Minibinder variants against a thioredoxin-dependent peroxiredoxin

The target was a thioredoxin-dependent peroxiredoxin from Pseudomonadota.

Target sequence: MNVGDTIPDFTFTATNGLQAKLSDYRGQNVVLYFYPKDATPGCTTEGQNFRDAYPQFRNLNTQIFGVSRDSLKSHENFKAKQNFPFELITDSDEHLCQLFDVIKMKSMYGKQVRGIERSTFLIDAEGKLKKEWRKLSVKGHIDDVLSSLK

Starting binder sequence: SQRRRVRRMIRALIRQAVEEKLGERLSPERREQLIQEIVREVERVIERFFAQNPNANEAELRRLFNQLFAIIRKYIDYDDLDVFLDFLVREVLQ

Here is the predicted structure of the unmutated complex.
């Protein structure tokens, strides 16, 4: 999958009882941000940064979804605790992770750990991949995404 | 013991984080000074935690590691820490 390609349509389940298809969001931009694990410090900061900027995203006709392999119950708790104004997609069978190629092996003192590489994908109003961020640092990320929308 | 396992794993992780993120920016002496500063703060938390939770369950260990990760993040911009949570918890419990 490359920038400019149409993202294959997919169904997803998310917080707040949402069941939808990517194609339901034609007519607006969609930011999908993939993160390793609910309620961890980096993922909490990233989500809070998206939350705090959410009015700016709305003004740019842009929807946000967070994606991790955590259960729906974990996502509901995380969303509620952090007061996220957007939904969290549960990808426990890694279907979206595989589609976006975000599962990587990371080394921890000689051991290989399999997990989500923190990534963000900007999908335009026609369902095409506009930009991707891989191996990203949380610091400064939201400003980068907003800049790409302007 | 769980305490000993946590101490060993977190010290190794701190060293890895300092070497990966700051290895080209700091001398070996300054890296070691930073490692020991982070270790000192982390070990205080570990000792207090296990004094109150000598046989921690999964949820308690997750809270501990998230607290330790937050300490490490004060010193080092190492966002990959979050990916290691499940592995670390499992290693302590087995």

All structures and outcomes described here were predicted by computation, and none was checked by experiment.

The first variant changed the binder's arginine 62 to glutamate in helix 3, and aspartate 80 to serine and leucine 88 to proline in helix 4. Arg62 had sat near the target's like-charged Lys37, Asp80 had formed a salt bridge with Lys106, and Leu88 had touched Met108. It ranked far worse than the starting design, with no reliable binding mode. A lost salt bridge and a helix-breaking proline may have outweighed any relief of repulsion.

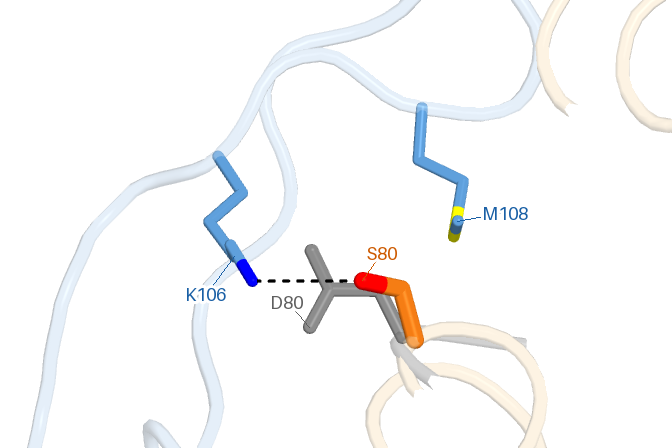
Aspartate 80 to serine near Lys106 and Met108, with the old side chain gray, the new one orange and target residues blue. Here and below, any dashes link polar atoms that lie close in one sampled model; the text follows the consensus of the predictions, so the two can differ.

The next variant combined alanine 12 to tyrosine (helix 1), aspartate 79 to tyrosine (the loop before helix 4) and aspartate 82 to phenylalanine (helix 4). On the target, Ala12 had touched Tyr109 and Asp79 had hydrogen-bonded to Arg118 and Val138. Asp82 had paired with Arg118 and hydrogen-bonded to Thr40 and the Gly42 and Cys43 backbone. The ranking fell sharply, and the binder could not be placed with confidence. Phenylalanine cannot reproduce that polar network, a likely contributor.

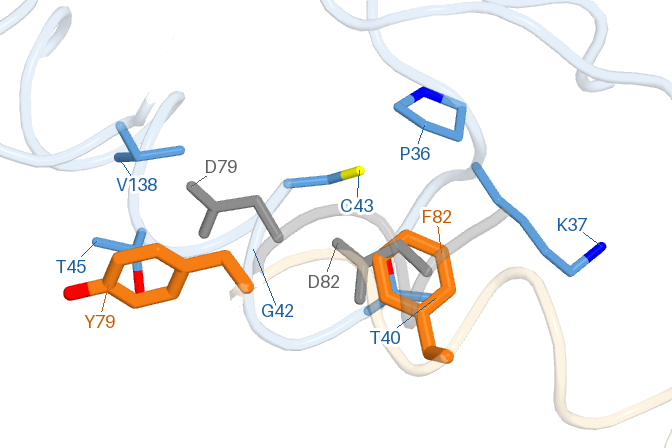
Aspartate 82 to phenylalanine and aspartate 79 to tyrosine, with target Thr40, Gly42, Cys43 and Val138.

Glutamine 16 to leucine (helix 1) came with phenylalanine 69 to tryptophan (helix 3) and phenylalanine 84 to methionine (helix 4). Gln16 had hydrogen-bonded to the target backbone at Ser107 and Tyr109, Phe69 had rested on Pro41, and Phe84 had lain against Lys106, Met108 and Val113. This variant ranked far worse and had no dependable orientation. Losing both the hydrogen bonds and a flat ring may have loosened the hold around Met108.

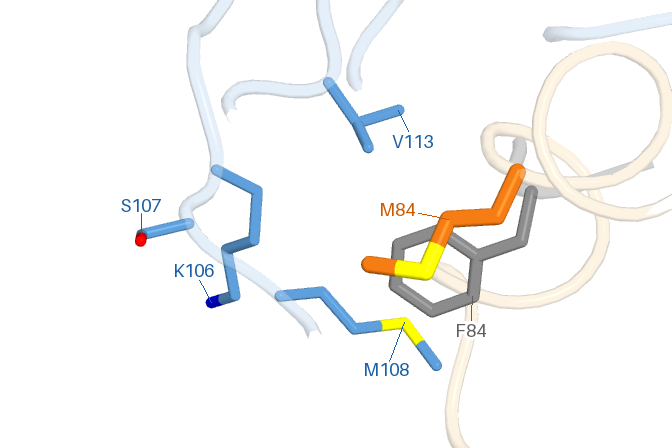
Phenylalanine 84 to methionine, with target Lys106, Met108 and Val113.

Asparagine 66 to phenylalanine and alanine 70 to phenylalanine, both in helix 3, accompanied aspartate 79 to asparagine. Asn66 had hydrogen-bonded to the backbone of the target's Ala39 and touched Pro41, which Ala70 only grazed; Asp79 had held Arg118 and Val138. The modelled interface deteriorated greatly. Phe66 met Thr40 and Pro41, Phe70 added almost nothing, and Asn79 bonded instead to the Lys135 and Leu136 backbone. The added bulk apparently did not repay the lost Ala39 bond and the rearranged loop contacts.

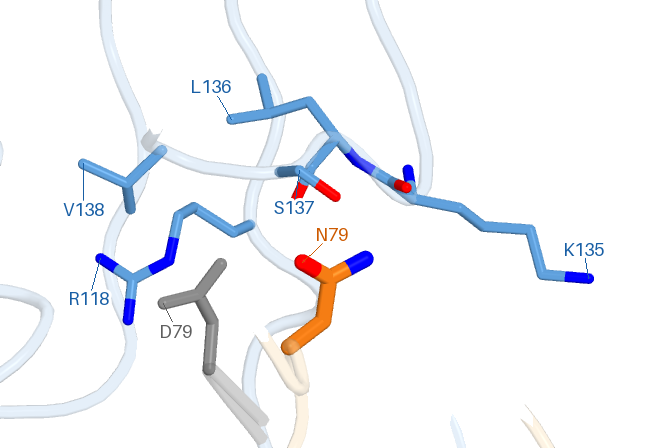
Aspartate 79 to asparagine, with target Arg118, Lys135, Leu136 and Val138.

Another variant carried glutamine 16 to asparagine, aspartate 86 to tyrosine (helix 4) and leucine 88 to isoleucine. The old residues had met the target through backbone hydrogen bonds at Ser107 and Tyr109, a salt bridge to Lys37 and contact with Met108, respectively. It ranked far worse, and its placement was uncertain. Asparagine may be too short to reach that backbone, and tyrosine has no charge to offer Lys37.

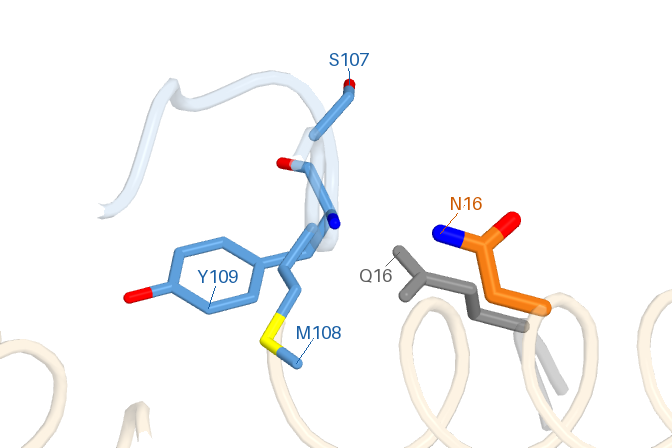
Glutamine 16 to asparagine, with target Ser107, Met108 and Tyr109.

Glutamine 16 to aspartate was tried with phenylalanine 69 to leucine and leucine 88 to isoleucine, altering the partners of the target's Ser107 and Tyr109 backbone, Pro41 and Met108. The variant ranked far worse, without a trustworthy complex. Aspartate is short and cannot donate hydrogen bonds, while isoleucine suits helices less well than leucine; either could have contributed.

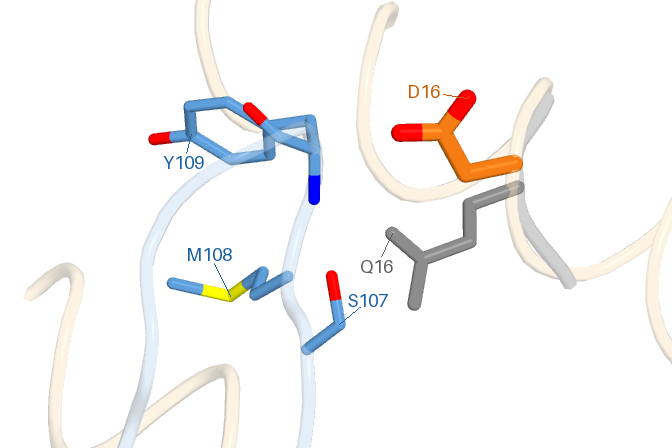
Glutamine 16 to aspartate, laid onto the earlier design's pose, with target Ser107, Met108 and Tyr109.

Next came alanine 12 to glutamate, aspartate 79 to tryptophan and aspartate 80 to glutamate. On the target, Ala12 had touched Tyr109, Asp79 had bonded to Arg118 and Val138, and Asp80 had paired with Lys106. A large deterioration of the modelled interface followed. Yet Glu12 still touched Tyr109, Glu80 kept the salt bridge, and Trp79 spread over Gly42, Ser137 and Val138. The contacts do not explain the drop.

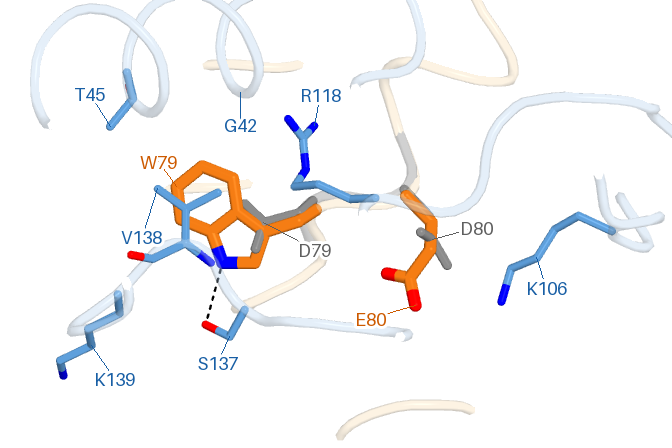
Aspartate 79 to tryptophan and aspartate 80 to glutamate, with target Gly42, Lys106, Ser137 and Val138.

Glutamate 29 to alanine (helix 2) was combined with phenylalanine 69 to methionine and arginine 73 to tyrosine (helix 3). Glu29 had no lasting target contact, while the other two had rested on the target's Pro41. This variant ranked better and became the working design. Met69 stayed on Pro41, Tyr73 covered Pro41 and Gly42, and the binder's Ala70 now met Pro41 too. A flexible hydrophobic chain beside an aromatic ring plausibly fitted the proline better, though no mutation was tested alone.

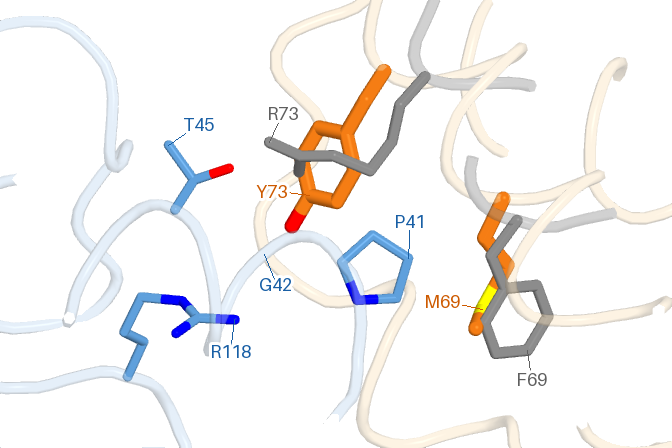
Arginine 73 to tyrosine and phenylalanine 69 to methionine, with target Pro41 and Gly42.

The new working design received methionine 69 to alanine and, in helix 4, leucine 85 to methionine and glutamate 91 to lysine. Met69 had touched the target's Pro41, Leu85 had met Lys37 and Thr40, and Glu91 had just brushed Lys111. The variant ranked worse. Ala69 still reached Pro41, but Met85 made no stable contact and Lys91 put a positive charge near Lys111. Thinner packing and repulsion were plausible causes.

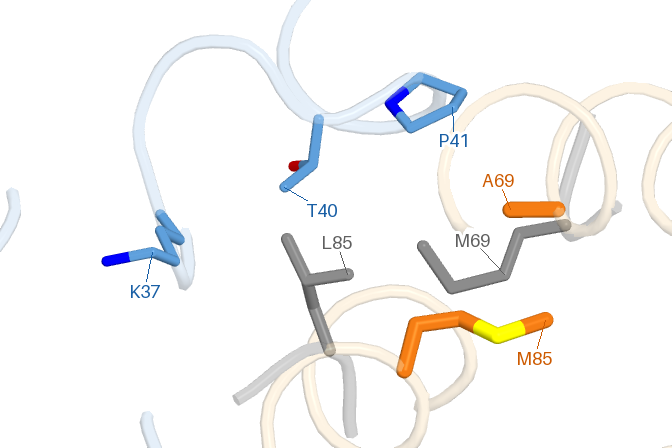
Methionine 69 to alanine and leucine 85 to methionine, with target Lys37, Thr40 and Pro41.

Methionine 9 to leucine (helix 1), aspartate 79 to proline and valine 83 to leucine (helix 4) were made together. In the working design, Met9 had touched the target's Tyr109, Asp79 had hydrogen-bonded to the Ser137 backbone, and Val83 had met Pro36 and Gly115. The modelled interface improved, and all three mutations were carried forward with the earlier three. Leu9 kept Tyr109, Pro79 lay against Leu136 and Ser137, and Leu83 additionally reached Lys106 and Val113. The binder's Asp77 now hydrogen-bonded to the Val138 and Lys139 backbone, and its Lys21 to Ser137. Leucine may have filled the space better while proline steadied the loop.

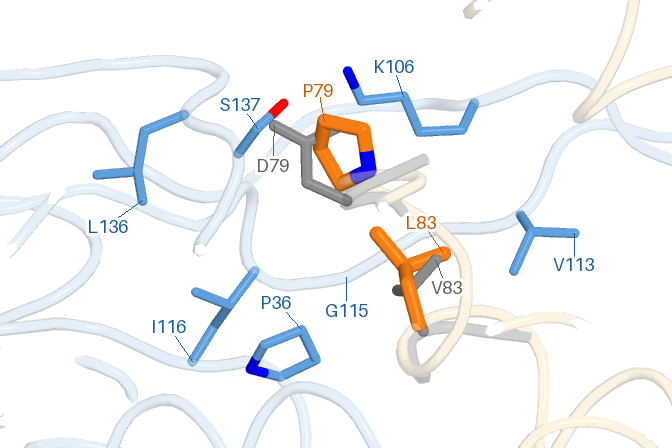
Valine 83 to leucine and aspartate 79 to proline, with target Pro36, Lys106, Val113, Leu136 and Ser137.

The following variant had glutamine 16 to methionine, leucine 85 to methionine and leucine 88 to glutamine. Gln16 had bonded to the target's Ser107 backbone, Leu85 had touched Thr40, and Leu88 had only skimmed Met108. It ranked worse than the working design. Met16 leaned on Met108, while positions 85 and 88 behaved much as before. Nonpolar contact seemed a poor exchange for the hydrogen bond, and the binder's Leu83 also lost touch with Lys106.

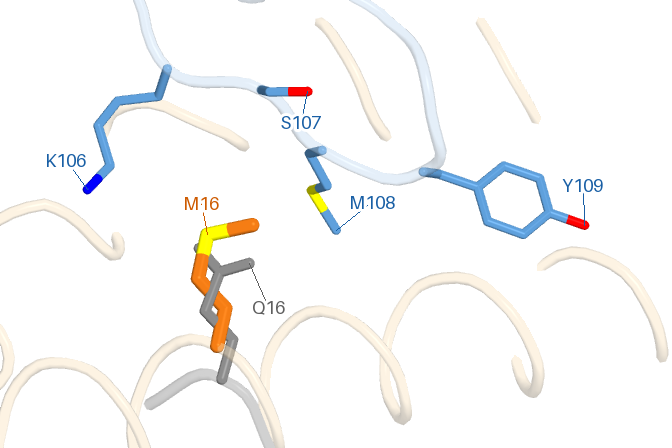
Glutamine 16 to methionine, with target Ser107, Met108 and Tyr109.

Alanine 12 to leucine, asparagine 66 to leucine and tyrosine 73 to lysine followed. On the target, Ala12 had touched Tyr109, Asn66 had bonded to Ala39, and Tyr73 had covered Pro41, Gly42 and Thr45. The modelled interface deteriorated severely. Leu12 kept Tyr109, Leu66 met Thr40 without the hydrogen bond, and Lys73 missed Thr45. The binder's Asp77 also lost its Val138 bond, suggesting that the disturbance spread into the loop.

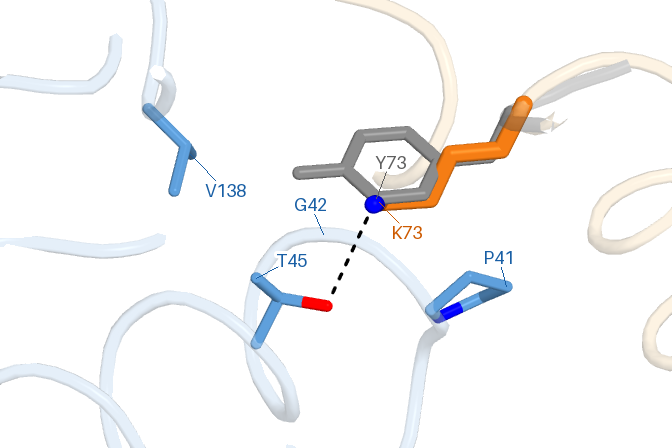
Tyrosine 73 to lysine, with target Pro41, Gly42 and Thr45.

Alanine 12 to phenylalanine was joined by tyrosine 73 to arginine and leucine 83 to glutamine. Ala12 had faced the target's Tyr109, Tyr73 had spanned Pro41, Gly42 and Thr45, and Leu83 had sat among Pro36, Lys106, Val113 and Gly115. This combination ranked far worse. Phe12 added Met108, but Arg73 lost Thr45 and Gln83 retained only Pro36. A polar amide probably suited that largely nonpolar surface poorly.

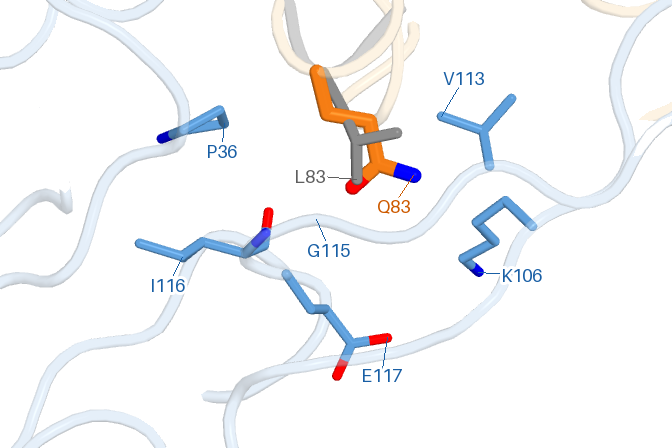
Leucine 83 to glutamine, with target Pro36, Lys106, Val113 and Gly115.

Tyrosine 73 to lysine was also combined with aspartate 77 to glutamate, in the loop, and leucine 83 to isoleucine. Tyr73 had covered the target's Pro41 region, Asp77 had bonded to the Val138 and Lys139 backbone, and Leu83 had reached from Pro36 to Lys106 and Val113. The variant ranked far lower. Lys73 touched only Pro41 and Glu77 only Ser137, while Ile83 gained Ile116 but lost Lys106 and Val113. Length and branching seemed to matter even where charge or hydrophobicity was preserved.

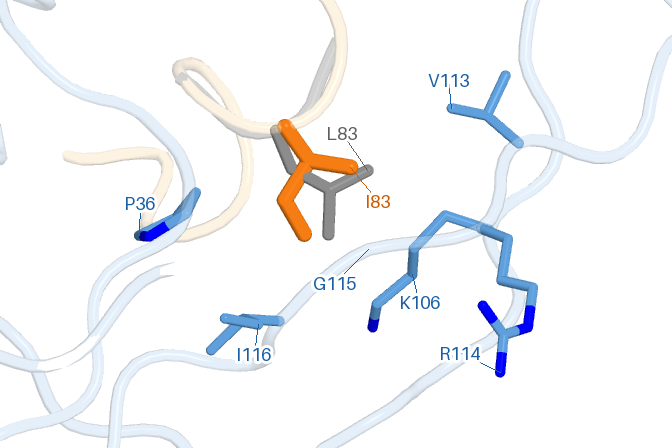
Leucine 83 to isoleucine, with target Pro36, Lys106, Val113, Gly115 and Ile116.

A further variant made aspartate 77 to isoleucine, proline 79 to isoleucine and aspartate 82 to glutamine. Asp77 and Pro79 had held the target's loop from Leu136 to Lys139, and Asp82 had engaged Thr40, Gly42, Cys43 and Arg118. It ranked far worse, and no convincing complex emerged. Losing both carboxylates probably mattered, since they are well suited to accepting hydrogen bonds from backbone amides, and neutral glutamine cannot form the salt bridge.

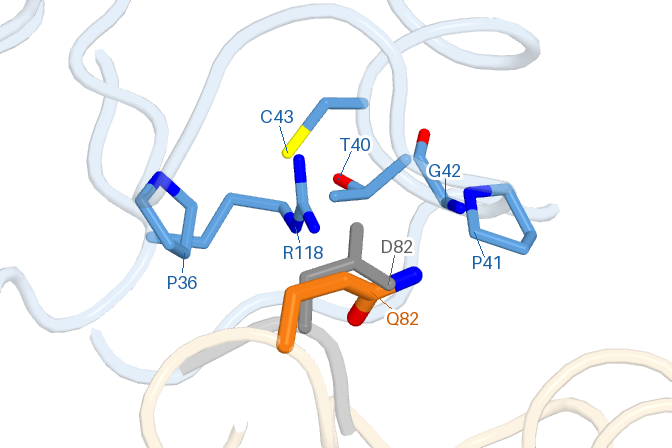
Aspartate 82 to glutamine, with target Thr40, Gly42, Cys43 and Arg118.

Leucine 13 to valine (helix 1) came with tyrosine 73 to threonine and aspartate 86 to asparagine. Leu13 had touched the target's Met108, Tyr73 had lain over Pro41, Gly42 and Thr45, and Asp86 had paired with Lys37. The modelled interface deteriorated. Val13 kept Met108, Asn86 touched Lys37 without a salt bridge, and Thr73 had no steady partner. Threonine was probably too short to replace the ring.

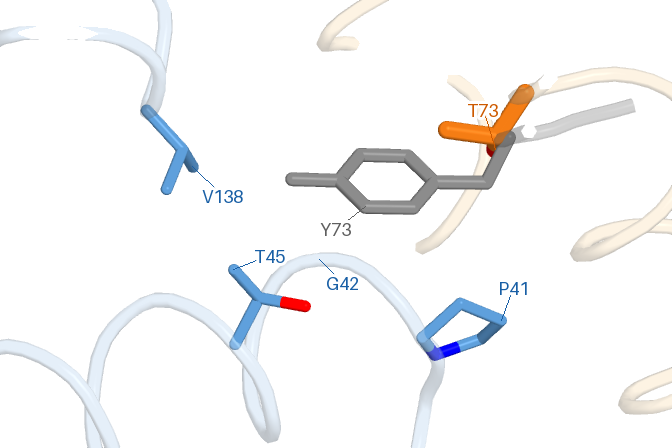
Tyrosine 73 to threonine, with target Pro41, Gly42 and Thr45.

Leucine 9 to serine, leucine 83 to aspartate and phenylalanine 87 to asparagine (helix 4) were introduced together. Leu9 had touched the target's Tyr109, Leu83 the surface around Val113, and Phe87 had met Met108, Tyr109, Lys111 and Val113. The variant ranked far worse, with the binder's position left unresolved. Small polar side chains presumably stripped away much of the hydrophobic contact with this region.

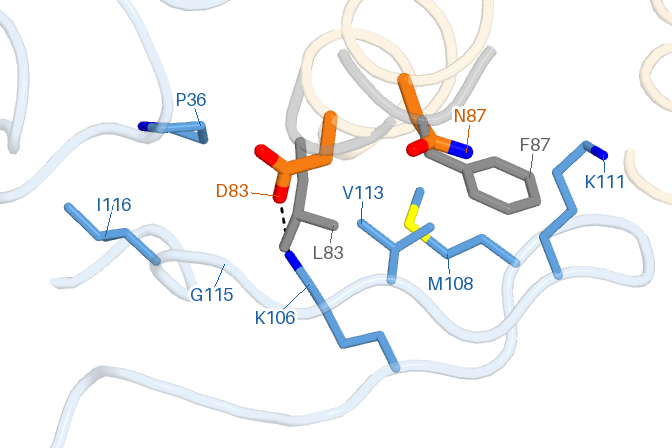
Leucine 83 to aspartate and phenylalanine 87 to asparagine, with target Pro36, Met108, Lys111 and Val113.

Isoleucine 10 to methionine (helix 1) accompanied tyrosine 73 to lysine and leucine 83 to phenylalanine. Ile10 had no regular target contact, Tyr73 had covered the target's Pro41, Gly42 and Thr45, and Leu83 had met Pro36, Lys106, Val113 and Gly115. The result ranked worse. Met10 made no steady contact either, Lys73 hydrogen-bonded to Thr45 and the Pro41 backbone, and Phe83 left Pro36 while gaining Arg114 and Ile116. These gains apparently did not offset the lost packing on the two prolines.

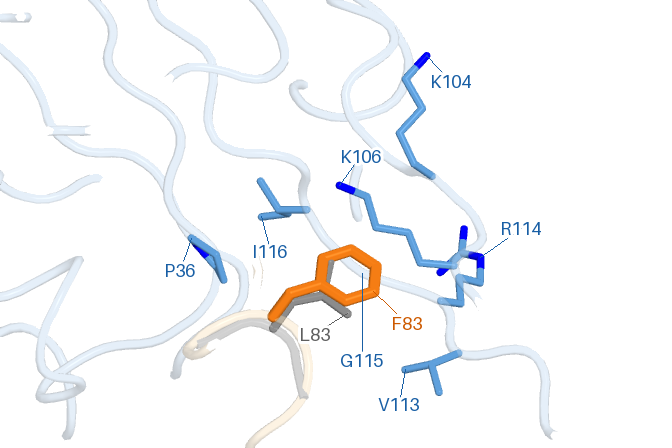
Leucine 83 to phenylalanine, with target Pro36, Lys106, Val113, Arg114 and Ile116.

The best design overall was the working design carrying Leu9, Ala29, Met69, Tyr73, Pro79 and Leu83. It ranked better than the start and had a confidently predicted interface.

Final binder sequence: SQRRRVRRLIRALIRQAVEEKLGERLSPARREQLIQEIVREVERVIERFFAQNPNANEAELRRLFNQLMAIIYKYIDYPDLDLFLDFLVREVLQ

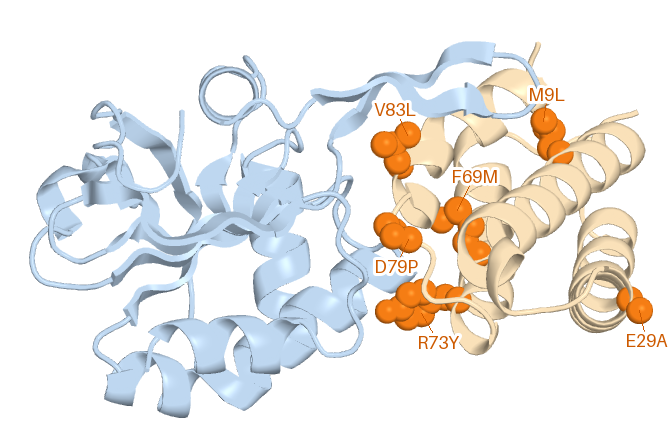
The final complex, with the target pale blue, the binder pale orange and side chains that differ from the start as orange spheres.

The predictions favored a binder with short acidic side chains at precise positions: Asp82 for the target's Thr40, Gly42, Cys43 and Arg118, and Asp77 for the Val138 and Lys139 backbone. The binder's Asp80, Asp86 and Glu91 complemented Lys106, Lys37 and Lys111, and its Gln16 and Asn66 supplied hydrogen bonds to the target backbone. Nonpolar contact came from Met69 and Tyr73 over the target's Pro41, Pro79 against Leu136, and Leu83, Phe84 and Phe87 across the surface from Pro36 to Met108 and Val113, with Leu9, Ala12 and Leu13 beside Met108 and Tyr109.

The predictions disfavored variants that replaced Asp82, Asp77, Gln16, Asn66 or Tyr73, enlarged Ala12, made position 83 polar, or added positive charge near the target's lysines. Because mutations always came in groups, these preferences were inferred from patterns and were not isolated effects.